# Substitutions in a nanobody against a DUF1801 domain-containing protein from Bacteroidota

Target sequence (possibly one domain of the protein): MVSIKSKEIEDYVNGLTDLQKELVLAIRDAVLSADERIQESIKWSSIAFFNKKNICGFRVAKAHVTLLFMEGASLSDTYNILQGNGAKARIYKLTNVSEINSKALAELVNESLDKGM

Starting nanobody: QVQLVESGGGSVQAGGSLRLSCAASGVTSSIYSLGWFRQAPGKQREFVAAINLNSGRTYYADSVKGRFTITRDNAKNTMYLQMDSLKPEDTAVYYCNAEVEEDDDLFDQYWGQGTQVTVSS

The two are predicted to dock like this:
């Protein structure tokens, strides 16, 4: 598990329900472990992951967590984990930690970095 | 559709205060968050503050924490940014932002036209 060293991230996580917290922490670990260049901060009232540009970020609901990829339509998504029909954005929606595909997340993150994000 | 109207911008001396308002109208879906971003000349738009409408929690960029306060009107769909202890580096166009949750778990963002804040030394 990647440590939380930022007060703003710690406060955000401590405000989540148990389900939201479990999902957020597991997905966060997968995203941050994909590449050490990935940074995190609070934006749009959620954790955003970025390097030069925003790559993805959480949107939490009562019974699920969504990881929003703002430029997801440009990503190959060879594991077919992303949903959405918009021009740019795609989502990865999860209801339990057993659904997390860490290899797919790493692929998406690494491709985003390769595209200059 | 969704329209955001900012007001309250202006000029003030360093150390002064301003209060920005943002009124949201035309909302037919749930607002997930309301917030403020700013853009100084020659710089990228940067996050300032937000409030999550489900939890009521507020979030701030480090550069404004302790000086700026975001609040929401009890009548909802209107938010405020109280800016105290203003510094010349706070000079920027301030944009209201709404993130609206759509039925298919996608989120749309809406932006106001912006209001100028100028802080002179």
């Amino acid at each position: 598990m990647v440590s939380i060293k930022s007060k703003e991230i710690e406060d955000y996580v401590n405000g989540l329900t148990d389900l939201q917290k479990e999902l957020v922490l597991a997905i966060r670990d997968a995203v941050l472990s994909a590449d050490e260049r990935i940074q995190e901060s609070i934006k749009w009232s959620s954790i955003a992951f970025f390097n030069k540009k925003n790559i993805c970020g959480f949107r939490v609901a009562k019974a699920h967590v969504t990881l929003l990829f703002m430029e997801g339509a440009s990503l190959s998504d060879t594991y077919n984990i992303l949903q959405g029909n918009g021009a740019k954005a795609r989502i990865y929606k999860l209801t339990n930690v057993s659904e997390i595909n860490s290899k797919a997340l790493a692929e998406l993150v690494n491709e985003s970095l390769d595209k200059g994000m | 559709q969704v329209q955001l109207v900012e007001s309250g911008g202006g000029s003030v001396q360093a150390g002064g205060s301003l209060r920005l308002s943002c009124a949201a109208s035309g909302v037919t879906s749930s607002i997930y968050s309301l917030g403020w971003f700013r853009q100084a000349p020659g710089k990228q738009r940067e996050f300032v503050a937000a409030i999550n409408l489900n939890s009521g929690r507020t979030y701030y960029a480090d550069s404004v924490k302790g000086r700026f306060t975001i609040t929401r009107d009890n009548a909802k769909n209107t938010m405020y940014l109280q800016m105290d202890s203003l510094k010349p580096e706070d000079t920027a166009v301030y944009y209201c932002n709404a993130e609206v949750e759509e039925d298919d778990d996608l989120f749309d963002q809406y932006w106001g036209q912006g209001t100028q804040v100028t802080v002179s030394s």

The site on this DUF1801 protein ran from a helix bearing Asp11 and Tyr12, across a loop bearing Trp44 and Ser45, to strands bearing Arg59, Ile91 and Lys93. The nanobody's CDR2 faced the helix and target Ser45, while its Phe37 and Gln109 met target Trp44. Tyr32 in CDR1 and Glu99 and Phe107 in CDR3 gathered around target Arg59.

Numbering is sequential along each chain, not by an antibody scheme, and residues below are the nanobody's unless marked as the target's. All structures and outcomes were computed predictions, not measurements.

## Trial 1: Leu106 and Phe107

From what the model said, asparagine in place of Leu106 with isoleucine in place of Phe107 likely enhanced binding. Leu106, in CDR3, had rested against target Ile91, whereas asparagine hydrogen-bonded to both the backbone and side chain of target Asn85. Ile107 kept the contact with target Arg59. A small amide plausibly suited the polar target loop, though neither substitution was tested alone. This design became the incumbent, the base for further changes.

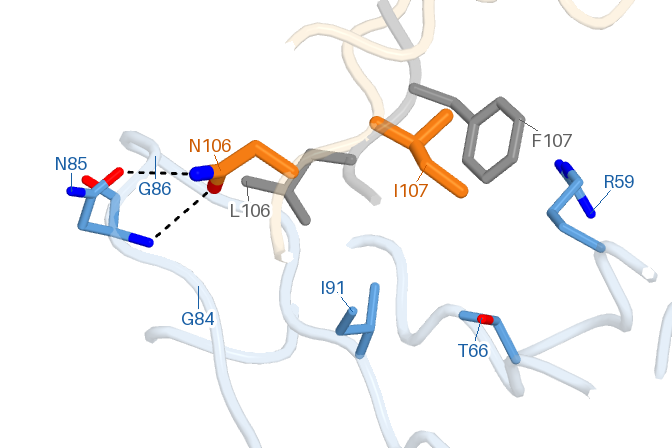
Asparagine in place of Leu106 and isoleucine in place of Phe107 (old side chains gray, new orange), with target Arg59, Asn85 and Ile91 in blue. Throughout, dashed lines are the polar contacts of just the one model drawn; some don't hold up in repeat predictions, and the text doesn't count them.

## Trial 2: Tyr32 and Asn97

Phenylalanine in place of Tyr32 and alanine in place of Asn97 left the nanobody a weaker predicted binder. Phe32 still lay against target Arg59 but lost tyrosine's hydrogen bond to the target Val60 backbone. In CDR3, Ala97 merely touched target Trp44, to which asparagine had hydrogen-bonded. Either missing polar group could have been responsible, and the incumbent stayed.

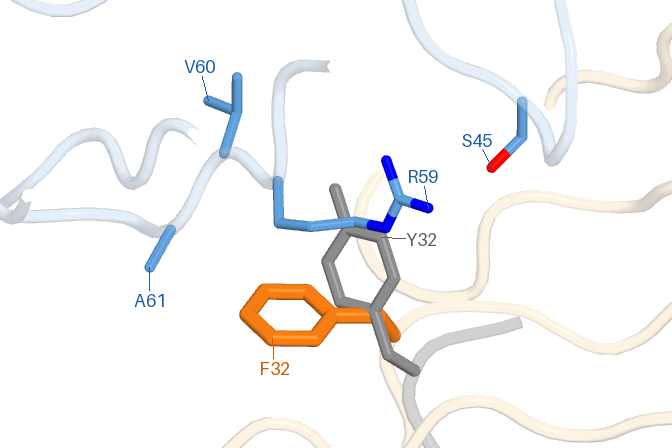
Phenylalanine in place of Tyr32, near target Arg59 and Val60.

## Trial 3: Asp105

With valine in place of Asp105, predicted binding appeared enhanced. The CDR3 aspartate had touched target Gln83 and formed a salt bridge with target Lys93. Valine gave up the bridge and settled against target Gln83 and Gly84. Exposed salt bridges often barely repay the cost of shedding water, so a close fit against this loop may have been worth more. Val105 was carried forward.

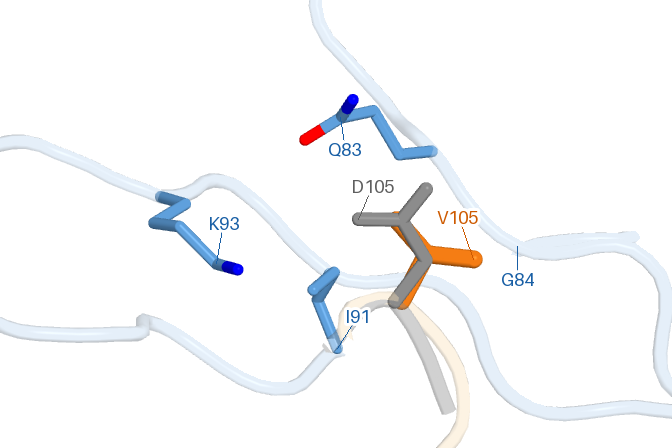
Valine in place of Asp105, with target Gln83, Gly84 and Lys93.

## Trial 4: Tyr32, Ser33 and Ile107

According to the model, asparagine in place of Tyr32, alanine in place of Ser33 and phenylalanine in place of Ile107 likely diminished binding greatly. In the incumbent, Tyr32 and Ile107 both leaned on target Arg59, and Ser33 only grazed target Trp44 and Ser45. The variant could not be placed reliably, so its contacts offered no explanation. It was dropped.

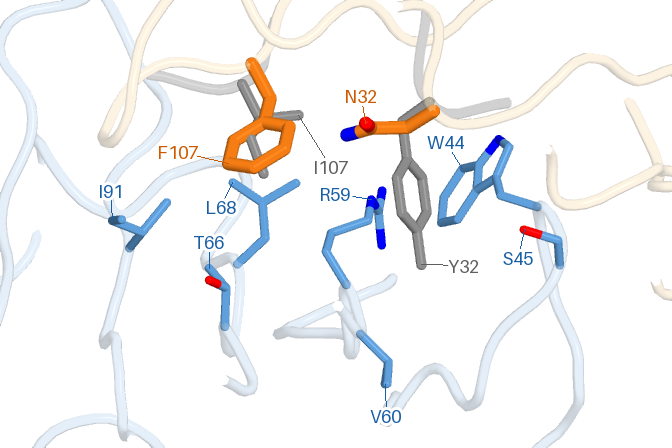
Phenylalanine in place of Ile107 and asparagine in place of Tyr32, with target Arg59, Val60 and Leu68.

## Trial 5: Ala50 and Glu99

Serine in place of Ala50 and tryptophan in place of Glu99 made for a far weaker predicted binder. Ser50, in CDR2, added hydrogen bonds to target Ser45. Trp99 reached target Leu68 and Met70 but abandoned glutamate's salt bridge with target Arg59, and Tyr32 and Asp104 lost hydrogen bonds too. The added hydrophobic contact apparently could not offset these losses, though the blame could not be divided. Neither substitution was kept.

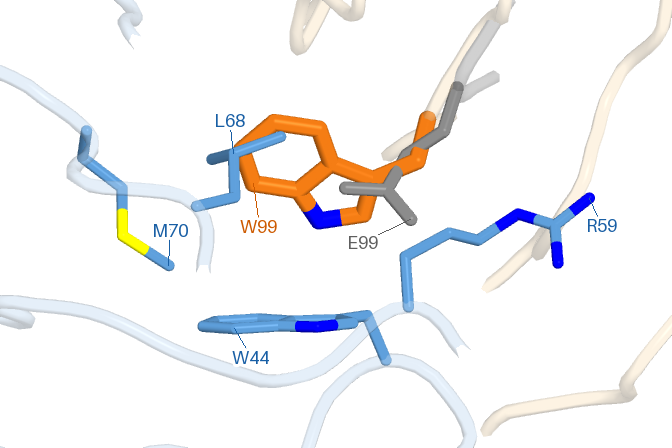
Tryptophan in place of Glu99, among target Trp44, Arg59, Leu68 and Met70.

## Trial 6: Ser55

In the presence of threonine in place of Ser55, modelled binding appeared essentially unaffected. Neither side chain made a lasting contact from this CDR2 position, so the extra methyl group probably had nothing to rest on. Arg57 picked up a contact with target Gly15, to no evident benefit. The incumbent retained serine.

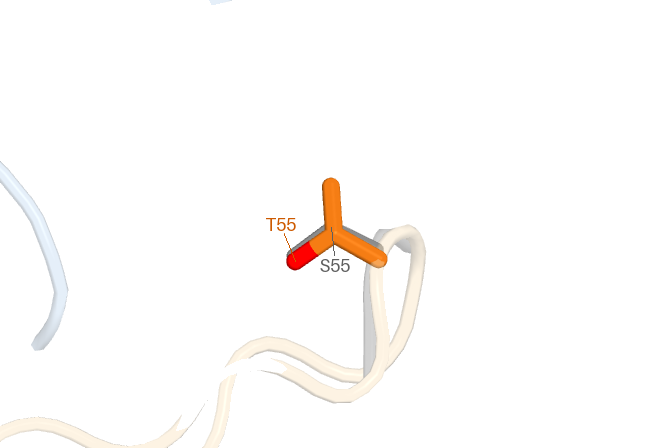
Threonine in place of Ser55, with no target residue close enough to draw.

## Trial 7: Arg57 and Glu99

The model indicated that leucine in place of Arg57 with glutamine in place of Glu99 likely diminished binding sharply. Arg57, in CDR2, had hydrogen-bonded to the target Asp11 backbone, while leucine found no stable partner. Gln99 stayed against target Trp44 but lost hold of target Arg59. Glutamine is nearly glutamate's shape without its charge, which suggested that the charge mattered, although Leu57 may have contributed. The incumbent stood.

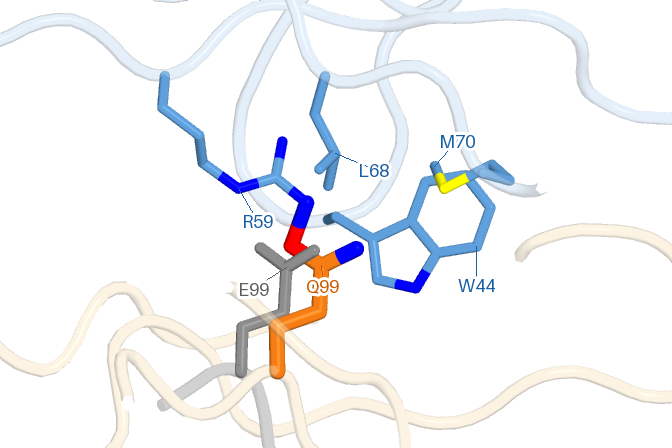
Glutamine in place of Glu99, with target Trp44 and Arg59.

## Trial 8: Tyr32 and Glu99

Glutamate in place of Tyr32 and aspartate in place of Glu99 left a weaker binder in the prediction. Asp99 preserved the salt bridge with target Arg59, but Glu32 replaced none of tyrosine's contacts. Both position 99 and Gln109 came away from target Trp44. Keeping the charge pair was apparently not enough when the packing around it was lost, and the variant was set aside.

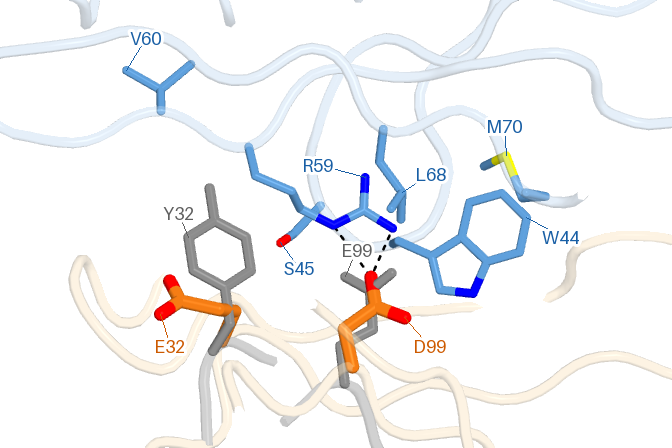
Aspartate in place of Glu99 and glutamate in place of Tyr32, with target Trp44, Arg59 and Val60.

## Trial 9: Asp104

With glycine in place of Asp104, computed binding appeared diminished. This CDR3 residue hydrogen-bonded to target Lys93 through its backbone, and glycine did the same, so the local contacts did not explain the result. Glycine may have loosened the loop, which would fit Trp111 losing touch with target Trp44. Asp104 stayed.

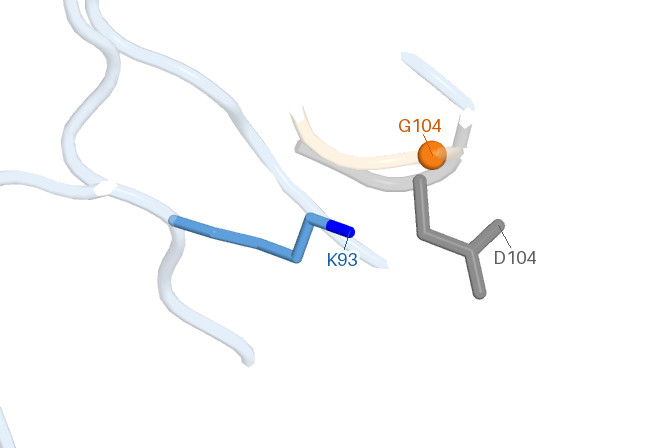
Glycine in place of Asp104, beside target Lys93.

## Trial 10: Arg57

Going by the model, tyrosine in place of Arg57 likely diminished binding. The hydrogen bond to the target Asp11 backbone disappeared, and the ring found no settled position against the helix. Gln109 also lost its hydrogen bond to target Trp44. The probable cost was surrendering contacts with nothing in return, and the incumbent was unchanged.

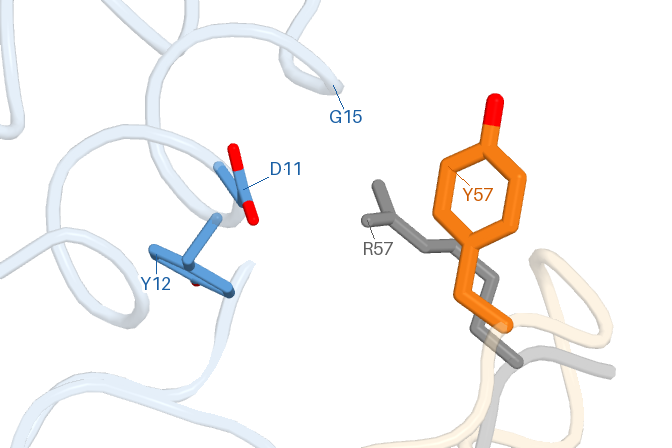
Tyrosine in place of Arg57, with target Asp11, Tyr12 and Gly15.

## Trial 11: Asn106

Tyrosine in place of Asn106 left the nanobody a much weaker predicted binder. Asparagine had hydrogen-bonded to the target Asn85 side chain and the backbone of target Asn85 and Gly86. Tyrosine instead lay against target Gly84 and Ile91, and the contacts of Val105 and Ile107 shifted. This glycine-rich target loop seemed to reward a compact partner for its backbone over a bulky ring. Asn106 was retained.

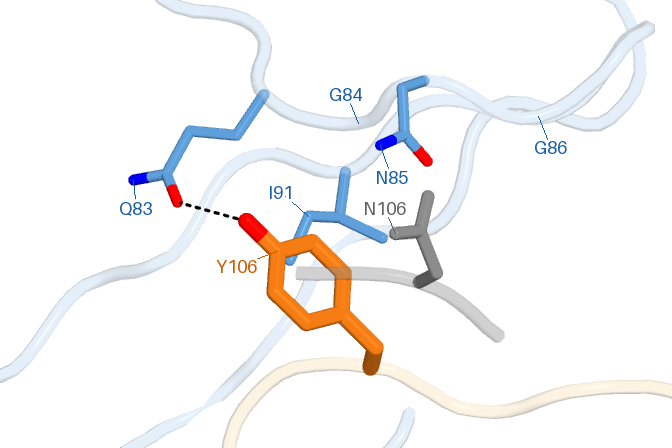
Tyrosine in place of Asn106, with target Gly84, Asn85, Gly86 and Ile91.

## Trial 12: Gln109

In the presence of valine in place of Gln109, predicted binding appeared greatly diminished. Glutamine, late in CDR3, had both pressed against target Trp44 and hydrogen-bonded to it. Valine did neither, presumably because it was too short and had no polar group. No other contacts changed, which pointed to a local cause. Gln109 stayed.

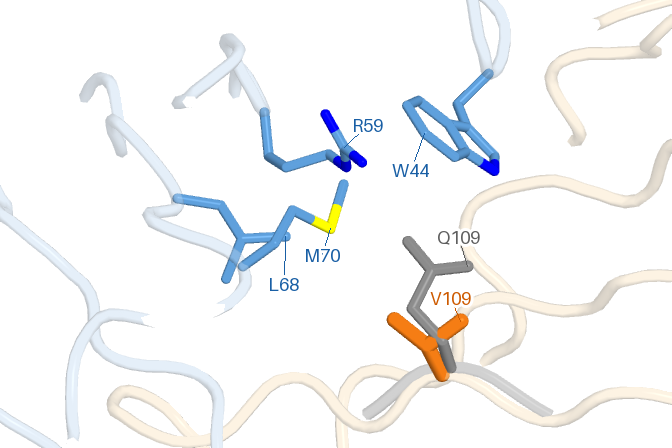
Valine in place of Gln109, with target Trp44, Leu68 and Met70.

## Trial 13: Asn97

From what the model said, valine in place of Asn97 likely diminished binding severely. Valine touched target Trp44 but could not reproduce asparagine's hydrogen bond. Tyr32 lost its bond to target Val60, and framework Phe47 left target Ile42 and Lys43. Together with the alanine in trial 2, this suggested that the target's indole favored a polar partner here. The substitution was discarded.

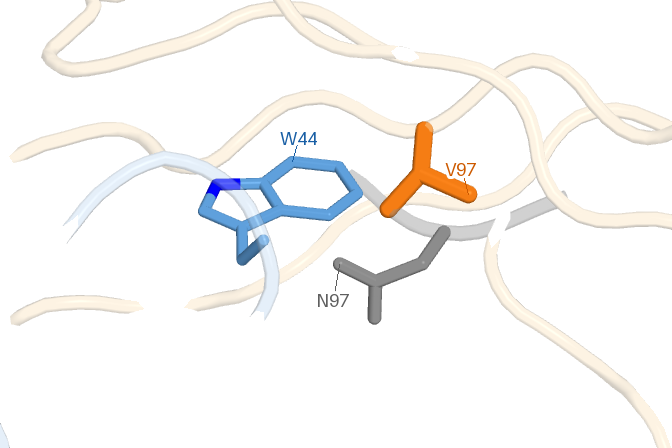
Valine in place of Asn97, beside target Trp44.

## Trial 14: Asn54, Ser55 and Arg57

Alanine in place of Asn54, threonine in place of Ser55 and leucine in place of Arg57 produced a far stronger predicted binder. Positions 54 and 55 had made no consistent contact. Now Ala54 met target Val60, and Thr55 nestled against target Tyr12, Gly15 and Leu16. Leu57 lay against target Asp11, replacing arginine's hydrogen bond. Tyr32 exchanged its bond to target Val60 for packing against that residue and target Ala61.

Thr55 alone had changed little, and Leu57 had found no partner in trial 7. The three less polar side chains may therefore have worked together to seat CDR2 on the helix, though Ala54 was never tested separately. All three entered the incumbent.

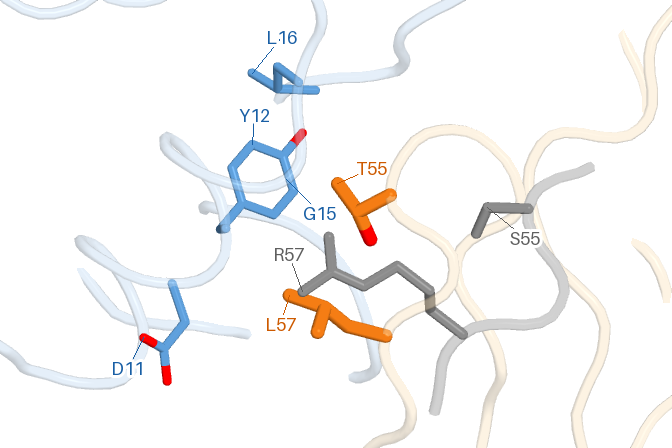
Leucine in place of Arg57 and threonine in place of Ser55, with target Asp11, Tyr12, Gly15 and Leu16.

## Trial 15: Leu53, Leu57 and Val105

With glycine in place of Leu53, arginine in place of Leu57 and aspartate in place of Val105, modelled binding appeared diminished. Position 53 had no regular target partner either way, Arg57 still touched target Asp11, and Asp105 regained the salt bridge with target Lys93. However, Thr55 lost all its helix contacts. Glycine or arginine may have unseated CDR2, and none of the three was adopted.

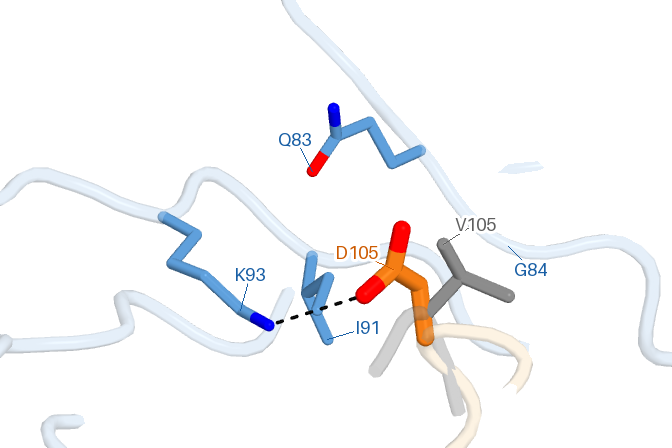
Aspartate in place of Val105, with target Gln83, Ile91 and Lys93.

## Trial 16: Tyr32, Glu99 and Asp104

The model suggested that glycine in place of Tyr32, arginine in place of Glu99 and threonine in place of Asp104 likely diminished binding greatly. No trustworthy arrangement of the complex emerged, so the new contacts were unknown. Removing the ring beside target Arg59 while turning its salt-bridge partner positive was a plausible cause. The incumbent remained.

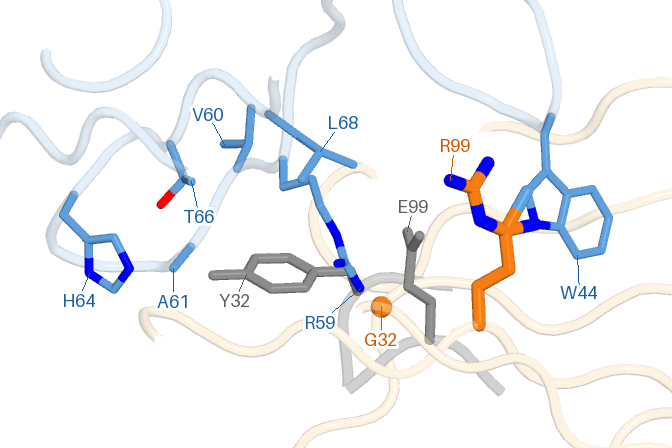
Arginine in place of Glu99 and glycine in place of Tyr32, with target Trp44, Arg59 and His64.

## Trial 17: Tyr32 and Asp104

Leucine in place of Tyr32 and threonine in place of Asp104 left an about equally good predicted binder. Leucine held on to target Arg59 while giving up tyrosine's contacts with target Val60, Ala61 and His64. Thr104 kept the backbone hydrogen bond to target Lys93, although Glu101 lost its salt bridge to that lysine. Hydrophobic bulk at position 32 may thus have sufficed in this background. Neither substitution was carried forward.

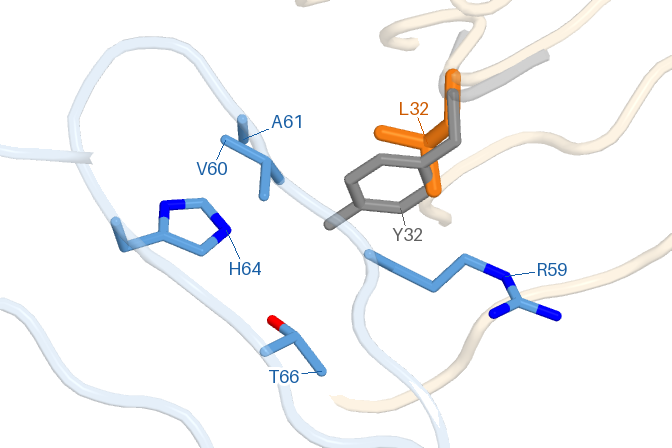
Leucine in place of Tyr32, with target Arg59, Val60, Ala61 and His64.

## The resulting design and what this target wants

The best design came from trial 14, with a confidently modelled interface and far better predicted binding than the start. It carried Ala54, Thr55, Leu57, Val105, Asn106 and Ile107.

Final nanobody: QVQLVESGGGSVQAGGSLRLSCAASGVTSSIYSLGWFRQAPGKQREFVAAINLATGLTYYADSVKGRFTITRDNAKNTMYLQMDSLKPEDTAVYYCNAEVEEDDVNIDQYWGQGTQVTVSS

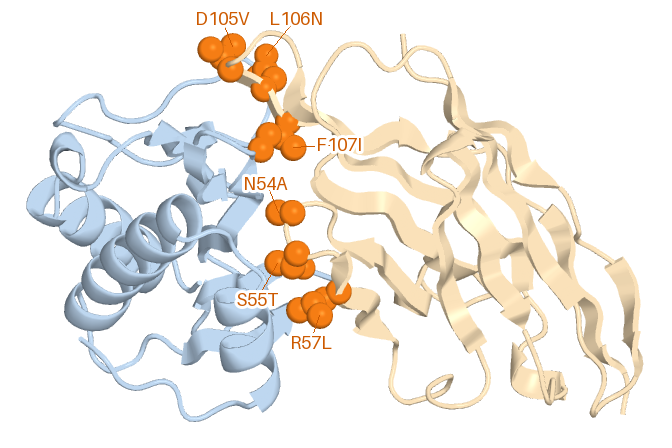
The final complex, with the target pale blue, the nanobody pale orange and side chains that differ from the start as orange spheres.

The predictions favored hydrogen-bonding amides at nanobody positions 97 and 109 for target Trp44. Around target Arg59, they favored glutamate at 99 and hydrophobic bulk at 32 and 107, although that evidence came from combined substitutions. The target loop from Gln83 to Gly86 was best matched by compact, nonpolar valine at 105 and hydrogen-bonding asparagine at 106. In CDR2, Ala54, Thr55 and Leu57 were favored as a set, covering target Val60 and the helix.

The predictions disfavored valine at 97 or 109, tyrosine at 57 or 106, glycine at 104, and every combination that removed the negative charge at 99. Overall, they favored adding close packing at the edges of the site while preserving the polar contacts with target Trp44 and Arg59.